Biochemist: The target is bovine nuclear transport factor 2: MGDKPIWEQIGSSFIQHYYQLFDNDRTQLGAIYIDASCLTWEGQQFQGKAAIVEKLSSLPFQKIQHSITAQDHQPTPDSCIISMVVGQLKADEDPIMGFHQMFLLKNINDAWVCTNDMFRLALHNFG

The starting nanobody is: QVQLQESGGGLVQPGSSLRLSCAASGFDFEDYSLHWVRQAPGKGPEWVSSISKDGSTKNYATSVKGRFSISRDNPSKTLYLQMNSLRPEDSAVYYCAALQIPDFGSPLRAKLYRGQGTQVTVSS

Folding the sequences together gives this model.
């Protein structure tokens, strides 16, 4: 458990925490982001912690469950961590949909926060 | 004041051996997993090896497995990397790092300390 590369340990712990918090109470995701954070959600940009939490809180579903299929983590030259997630989600009674999400994690004041977040449903031109 | 200080780097020929040391102070060394990370000019950081808190579990990147050996001495708060059969592609600044991920609570509180690095250059 503590014997993986540093970026894999931090990234995988962040991913586990993020989706647990998202699925249980996404209004509490403010601790994940900072005022400098940017979210791109299906091509729309939201700048800053307040706008991001408002967008995520306003998503049109009551229940959601994420299931992670795969994740990859890379260190950056400037000591951030890129984490990429591929998985599926089920919102309310909707059909299960695939998704991709990428996070850039930065250590600020001894805390790992997400400064960049990009989410897309897995919509493919050839199905 | 947290401090990690690497030493033992240098300029050596291919096939040589070096032993890196990392002296730690200012934190509870025995509560952290320890890591070696290296970075060549113009490239991203590359994880090299890790060792668990009690020293019982050691892991290595595929590129160094069989050639490098990691160890720790908790009483002296020192981490080591024995590097054998050095190759030009091992040339990099080598950093020691100490990582603690809380057993309870948010991974946002993960602590990572890192040293200033020691240069290893393998050249004929």
């Amino acid at each position: 458990m503590g014997d993986k590369p540093i970026w894999e340990q931090i990234g995988s712990s962040f991913i586990q925490h993020y989706y647990q918090l998202f699925d249980n109470d996404r209004t509490q995701l403010g601790a994940i982001y900072i005022d400098a954070s940017c979210l791109t959600w299906e091509g729309q940009q939201f700048q800053g912690k307040a706008a991001i939490v408002e967008k995520l809180s306003s998503l049109p579903f009551q229940k959601i469950q994420h299931s992670i299929t795969a994740q990859d983590h890379q260190p950056t030259p400037d000591s951030c961590i890129i984490s990429m997630v591929v998985g599926q989600l089920k919102a309310d009674e909707d059909p299960i949909m695939g998704f991709h999400q990428m996070f850039l994690l930065k250590n600020i004041n001894d805390a790992w926060v997400c400064t960049n977040d990009m989410f897309r449903l897995a919509l493919h031109n050839f199905g | 004041q947290v401090q990690l200080q690497e030493s033992g780097g240098g300029l050596v020929q291919p096939g040589s051996s070096l032993r890196l040391s990392c002296a730690a102070s200012g934190f509870d060394f025995e509560d952290y997993s320890l890591h070696w990370v290296r970075q060549a000019p113009g490239k991203g950081p590359e994880w090299v090896s890790s060792i668990s808190k009690d020293g019982s579990t050691k892991n290595y990147a595929t590129s160094v497995k069989g050639r490098f050996s990691i160890s720790r001495d908790n009483p002296s708060k020192t981490l080591y990397l024995q590097m054998n059969s050095l190759r030009p592609e091992d040339s990099a600044v080598y950093y020691c790092a100490a990582l603690q991920i809380p057993d309870f609570g948010s991974p946002l509180r993960a602590k990572l300390y890192r040293g200033q690095g020691t240069q290893v250059t393998v050249s004929s």

Structural biologist: Every structure and binding outcome here comes from computation rather than experiment.

Biochemist: Numbering each chain sequentially, Pro107 in the binder's CDR3 rests against the target's helical Ser13 and His17. Does valine in place of Pro107 strengthen binding?

Structural biologist: No, predicted binding weakens. No reliable pose emerges, so I can only suggest that proline's ring suits this loop's shape.

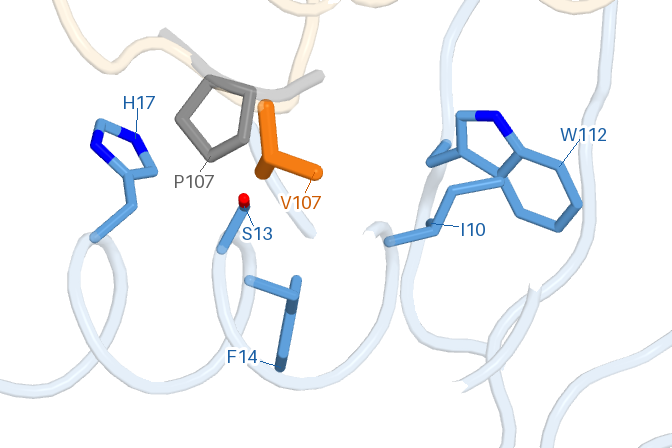
Valine (orange) in place of Pro107 (gray), with target residues including Ser13 and His17 in blue. The close-ups each come from a single predicted structure, whose polar contacts are dashed; the text follows the consensus of the predictions, so the two can differ.

Biochemist: CDR3's Leu99 lies against target Ile6, Gln9 and Ile10. How does threonine in its place alter the interaction?

Structural biologist: The modelled interaction is diminished, with no dependable placement. Threonine is probably too short and polar for this largely hydrophobic helix face.

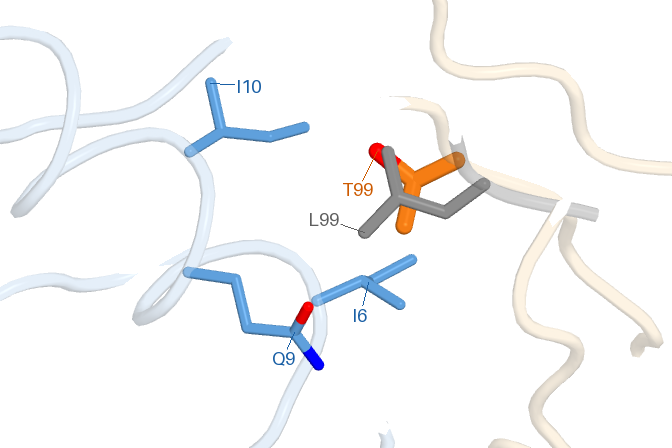
Threonine in place of Leu99, with target Ile6, Gln9 and Ile10.

Biochemist: This step puts threonine in place of Ser33, histidine in place of Arg109 and serine in place of Ala110. The originals graze the target: the first at Gly2 and Gln9, the second at Asp110, the third at Asn107, Asp110 and Trp112. Do we lose affinity?

Structural biologist: Yes, predicted affinity falls. The pose is uncertain, and no single swap can be blamed.

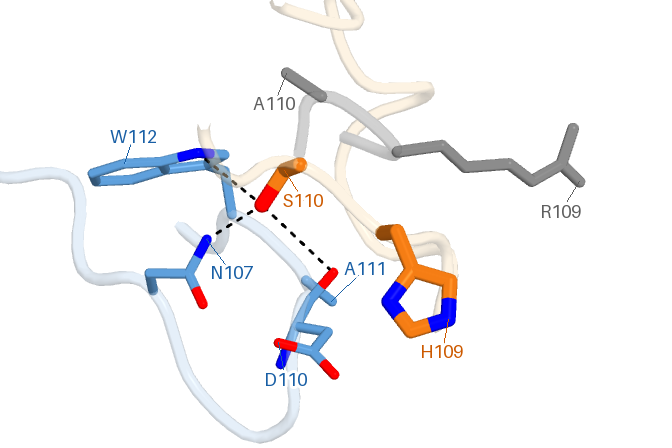
Serine in place of Ala110 and histidine in place of Arg109, with target Asn107, Asp110, Ala111 and Trp112.

Biochemist: CDR3's Leu108 contacts target Phe14, Ala31 and Ile32, and pairs backbones with target Trp112. Does isoleucine in its place bring stronger binding?

Structural biologist: No, computed binding weakens, without a trustworthy pose. Both residues are hydrophobic, so branching nearer the backbone may spoil the fit.

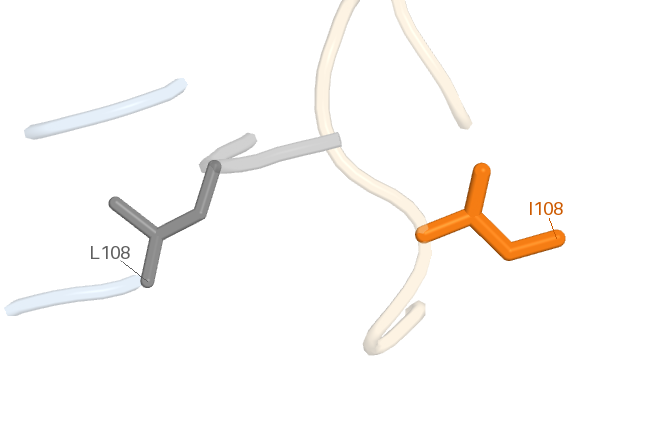
Isoleucine in place of Leu108, with the old binder laid onto the new pose.

Biochemist: What does tryptophan in place of Leu99, the binder's contact with target Ile6, Gln9 and Ile10, do to the interaction?

Structural biologist: It diminishes it in the prediction, leaving the placement unsettled. Taken with threonine, that suggests a medium-sized aliphatic side chain fits best.

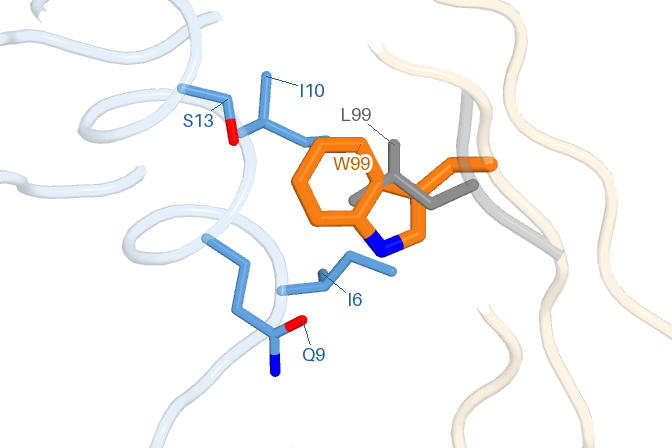
Tryptophan in place of Leu99, the old binder overlaid on the new pose, with target Ile6, Gln9, Ile10 and Ser13.

Biochemist: Take serine in place of Lys58, isoleucine in place of Asp103 and serine in place of Ala110. The first two originals make no lasting contact; the alanine brushes target Asn107, Asp110 and Trp112. Do we lose affinity?

Structural biologist: No, predicted affinity is roughly kept, and the start remains the incumbent. Contacts at those positions stay alike, which may explain it, though binder Ser33 now meets target Gly2.

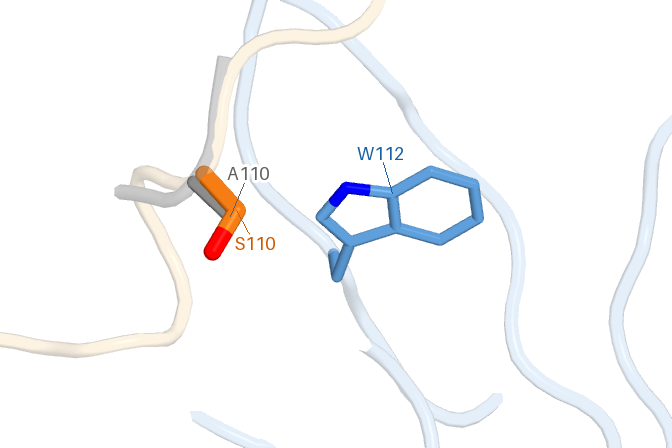
Serine in place of Ala110, with target Trp112.

Biochemist: Next come threonine in place of Ser33, serine in place of Thr57 and glycine in place of Ser106, one per CDR. The first original skims target Gly2 and Gln9; the others contact target Asp3 and His17, respectively. Is binding stronger?

Structural biologist: Yes, stronger binding is predicted, and this becomes the incumbent. Thr33 presses against target Gly2 and Gln9, hydrogen-bonding to the latter. Ser57 keeps target Asp3, and Gly106's backbone bonds to target His17. Binder Ser50 gains a hydrogen bond to target Lys4's backbone, while Ile101 and Pro107 reach target Ser13 and Ala31. Threonine's methyl and glycine's flexibility may help, but neither is isolated.

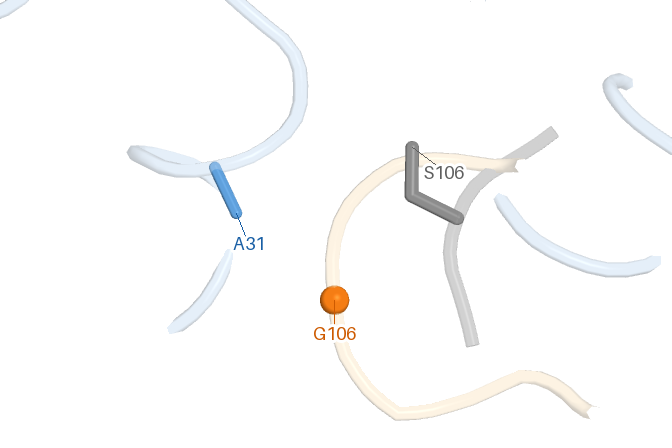
Glycine in place of Ser106, the old binder overlaid on the new pose, with target Ala31.

Biochemist: Binder Ala110 now shares a backbone hydrogen bond with target Asp110. How does tyrosine in its place alter the interaction?

Structural biologist: The computed interaction is diminished. Tyrosine touches target Ile10, Ser13 and Trp112 and hydrogen-bonds to Ser13 and Phe14's backbone. But the original bond goes, and binder Leu99, Gly106 and Leu108 lose contacts with target Ile6, His17 and Ser13, respectively. Despite some gains elsewhere, the ring probably displaces its neighbours.

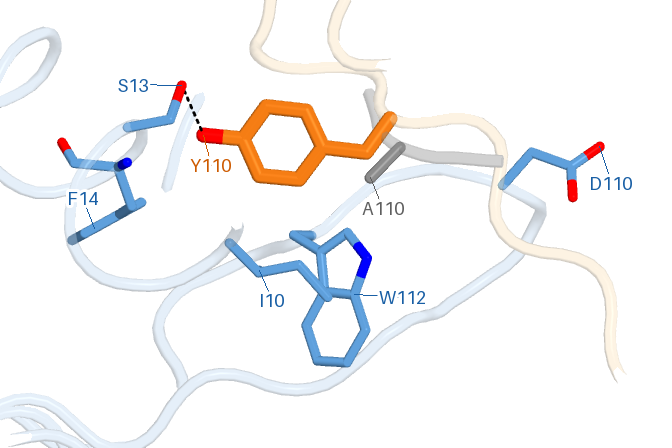
Tyrosine in place of Ala110, with target Ile10, Ser13, Phe14, Asp110 and Trp112.

Biochemist: CDR1's Thr33 touches target Gly2 and hydrogen-bonds to Gln9. Does glutamine in its place strengthen binding?

Structural biologist: No, predicted binding about matches the incumbent, which stays. Glutamine keeps the hydrogen bond but loses the packing. Binder Ser50 and Ser57 release target Asp3, perhaps offset by Pro107 meeting target Ser13 and Phe14.

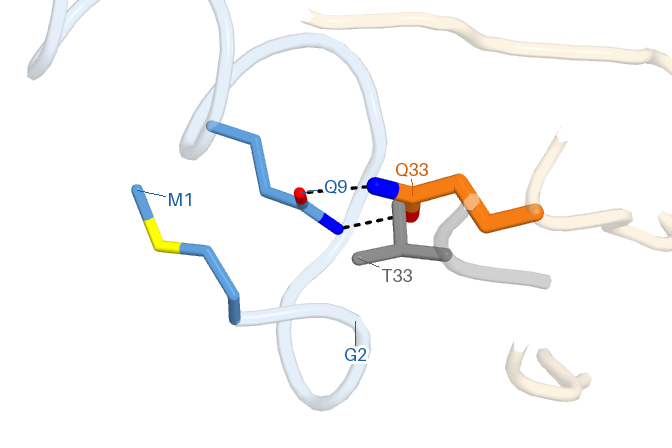
Glutamine in place of Thr33, with target Met1, Gly2 and Gln9.

Biochemist: And how does tyrosine in place of that same Thr33, beside target Gly2 and Gln9, affect the interaction?

Structural biologist: The predicted interaction is greatly diminished, with no credible pose. Serine, threonine and glutamine are all accommodated, so a rigid ring may be too bulky beside the target's N-terminus.

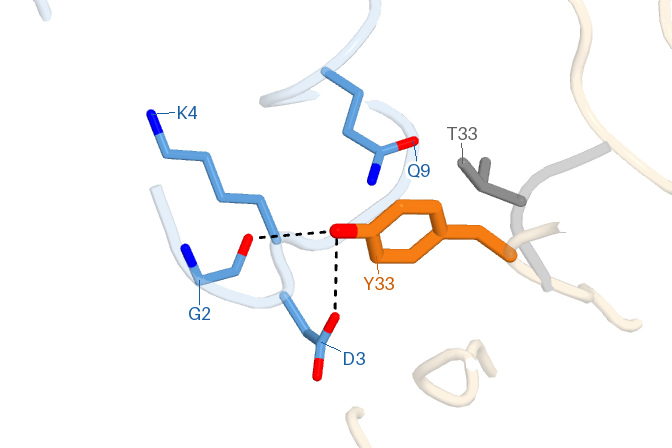
Tyrosine in place of Thr33, with target Gly2, Asp3, Lys4 and Gln9.

Biochemist: In the incumbent's CDR2, Lys58 hydrogen-bonds through its backbone to target Asp3. With serine in its place, do we lose affinity?

Structural biologist: No, we gain predicted affinity, and the swap is carried forward. Serine only brushes Asp3 here, so the contacts don't explain the gain.

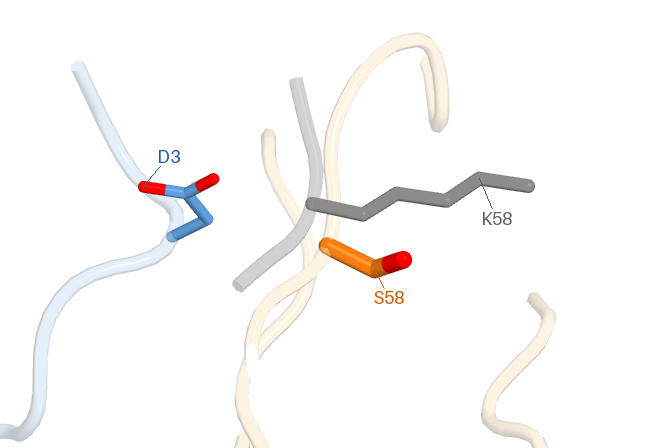
Serine in place of Lys58, with target Asp3.

Biochemist: CDR3's Asp103 has no consistent target partner. Does isoleucine in its place bring stronger binding?

Structural biologist: Yes, modelled binding strengthens, giving a new incumbent. Isoleucine lightly touches target Gln16 and His17, and shedding a charge there may help. Yet this swap and Ser58 brought no gain alongside Ser110 in the starting binder, so context seems to matter.

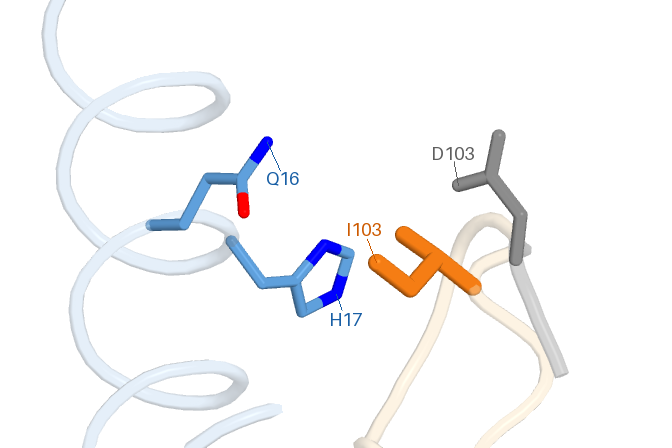
Isoleucine in place of Asp103, with target Gln16 and His17.

Biochemist: Binder Pro107 now sits against target Ala31 and Ala111. How does isoleucine in its place change the interaction?

Structural biologist: The predicted interaction is essentially unaltered, so proline stays. Isoleucine keeps both contacts, although binder Leu99 and Ala110 lose target Ile10. The ring seems dispensable here; valine's earlier setback may reflect its smaller size or the different surrounding sequence.

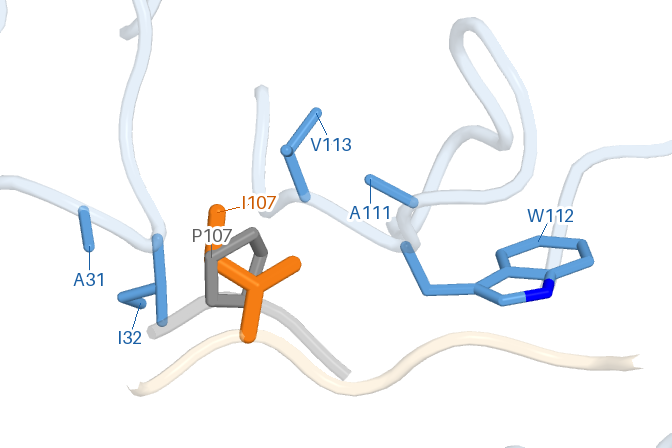
Isoleucine in place of Pro107, with target residues including Ala31 and Ala111.

Biochemist: CDR3's Leu112 leans on target Ile6. Does glutamate in its place cost affinity?

Structural biologist: No, computed affinity is about the same, and the incumbent stands. Glutamate still touches Ile6, perhaps through its methylenes while its charge faces water.

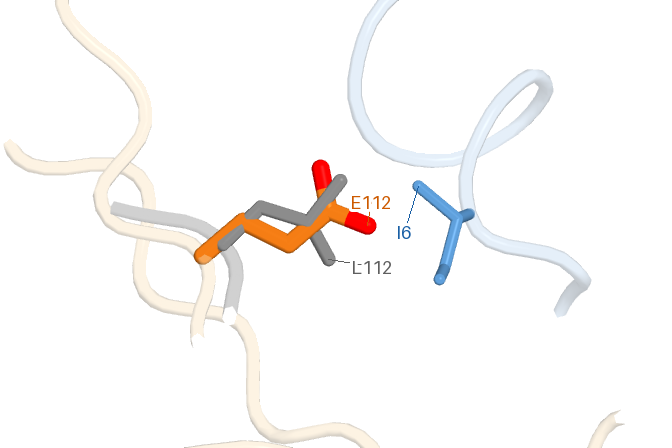
Glutamate in place of Leu112, with target Ile6.

Biochemist: Binder Arg109 hydrogen-bonds to the backbone of target Asn109 and contacts target Ala111. Does leucine in its place strengthen binding?

Structural biologist: No, predicted binding weakens sharply. Leucine finds no stable contact, the binder shifts, and its Thr33 and Ser50 lose their hydrogen bonds to target Gln9 and Lys4. Arginine's long, polar side chain probably helps hold the orientation.

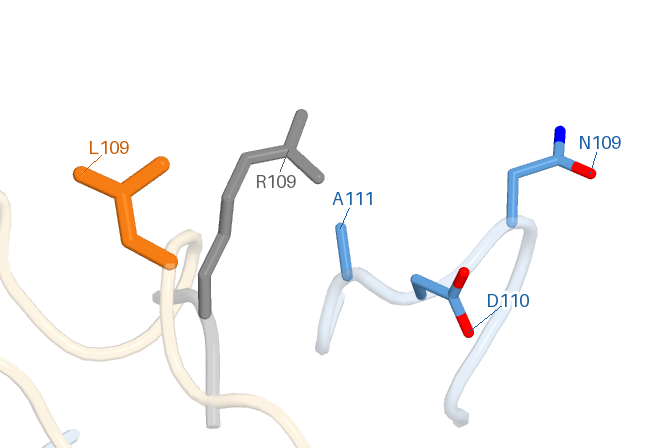
Leucine in place of Arg109, with target Asn109, Asp110 and Ala111.

Biochemist: Which design comes out best overall?

Structural biologist: The incumbent carrying Thr33, Ser57, Ser58, Ile103 and Gly106: QVQLQESGGGLVQPGSSLRLSCAASGFDFEDYTLHWVRQAPGKGPEWVSSISKDGSSSNYATSVKGRFSISRDNPSKTLYLQMNSLRPEDSAVYYCAALQIPIFGGPLRAKLYRGQGTQVTVSS

Its predicted binding is far better than the start's, with moderate confidence in the modelled interface.

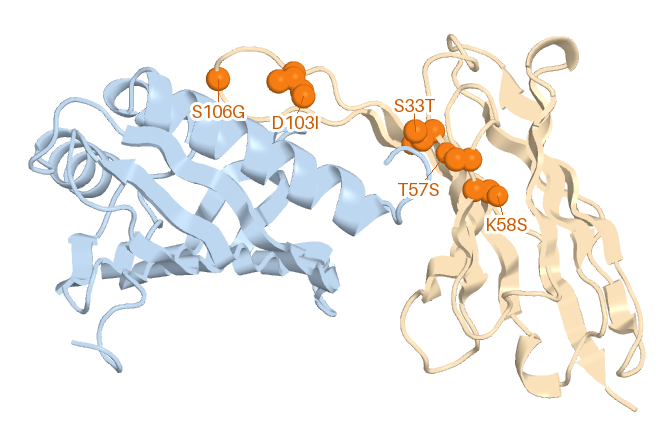
The final complex, with the target pale blue, the binder pale orange and side chains differing from the start as orange spheres.

Biochemist: What does this target want from a binder?

Structural biologist: The predictions favor aliphatic cover for the target helix around Ile6, Ile10 and Phe14, from binder Leu99, Ile101 and Leu108, with framework Trp47 against target Pro5 and Trp7. They favor small polar residues at binder positions 33, 50, 57 and 58 along the target's N-terminal stretch. In CDR3, they favor isoleucine at 103, backbone hydrogen bonds from Gly106 and Leu108 to target His17 and Trp112, and arginine at 109.

Binder position 112 tolerates glutamate, 33 glutamine and 107 isoleucine. The predictions argue against large aromatics at 33, 99 or 110, threonine at 99, isoleucine at 108 and leucine at 109.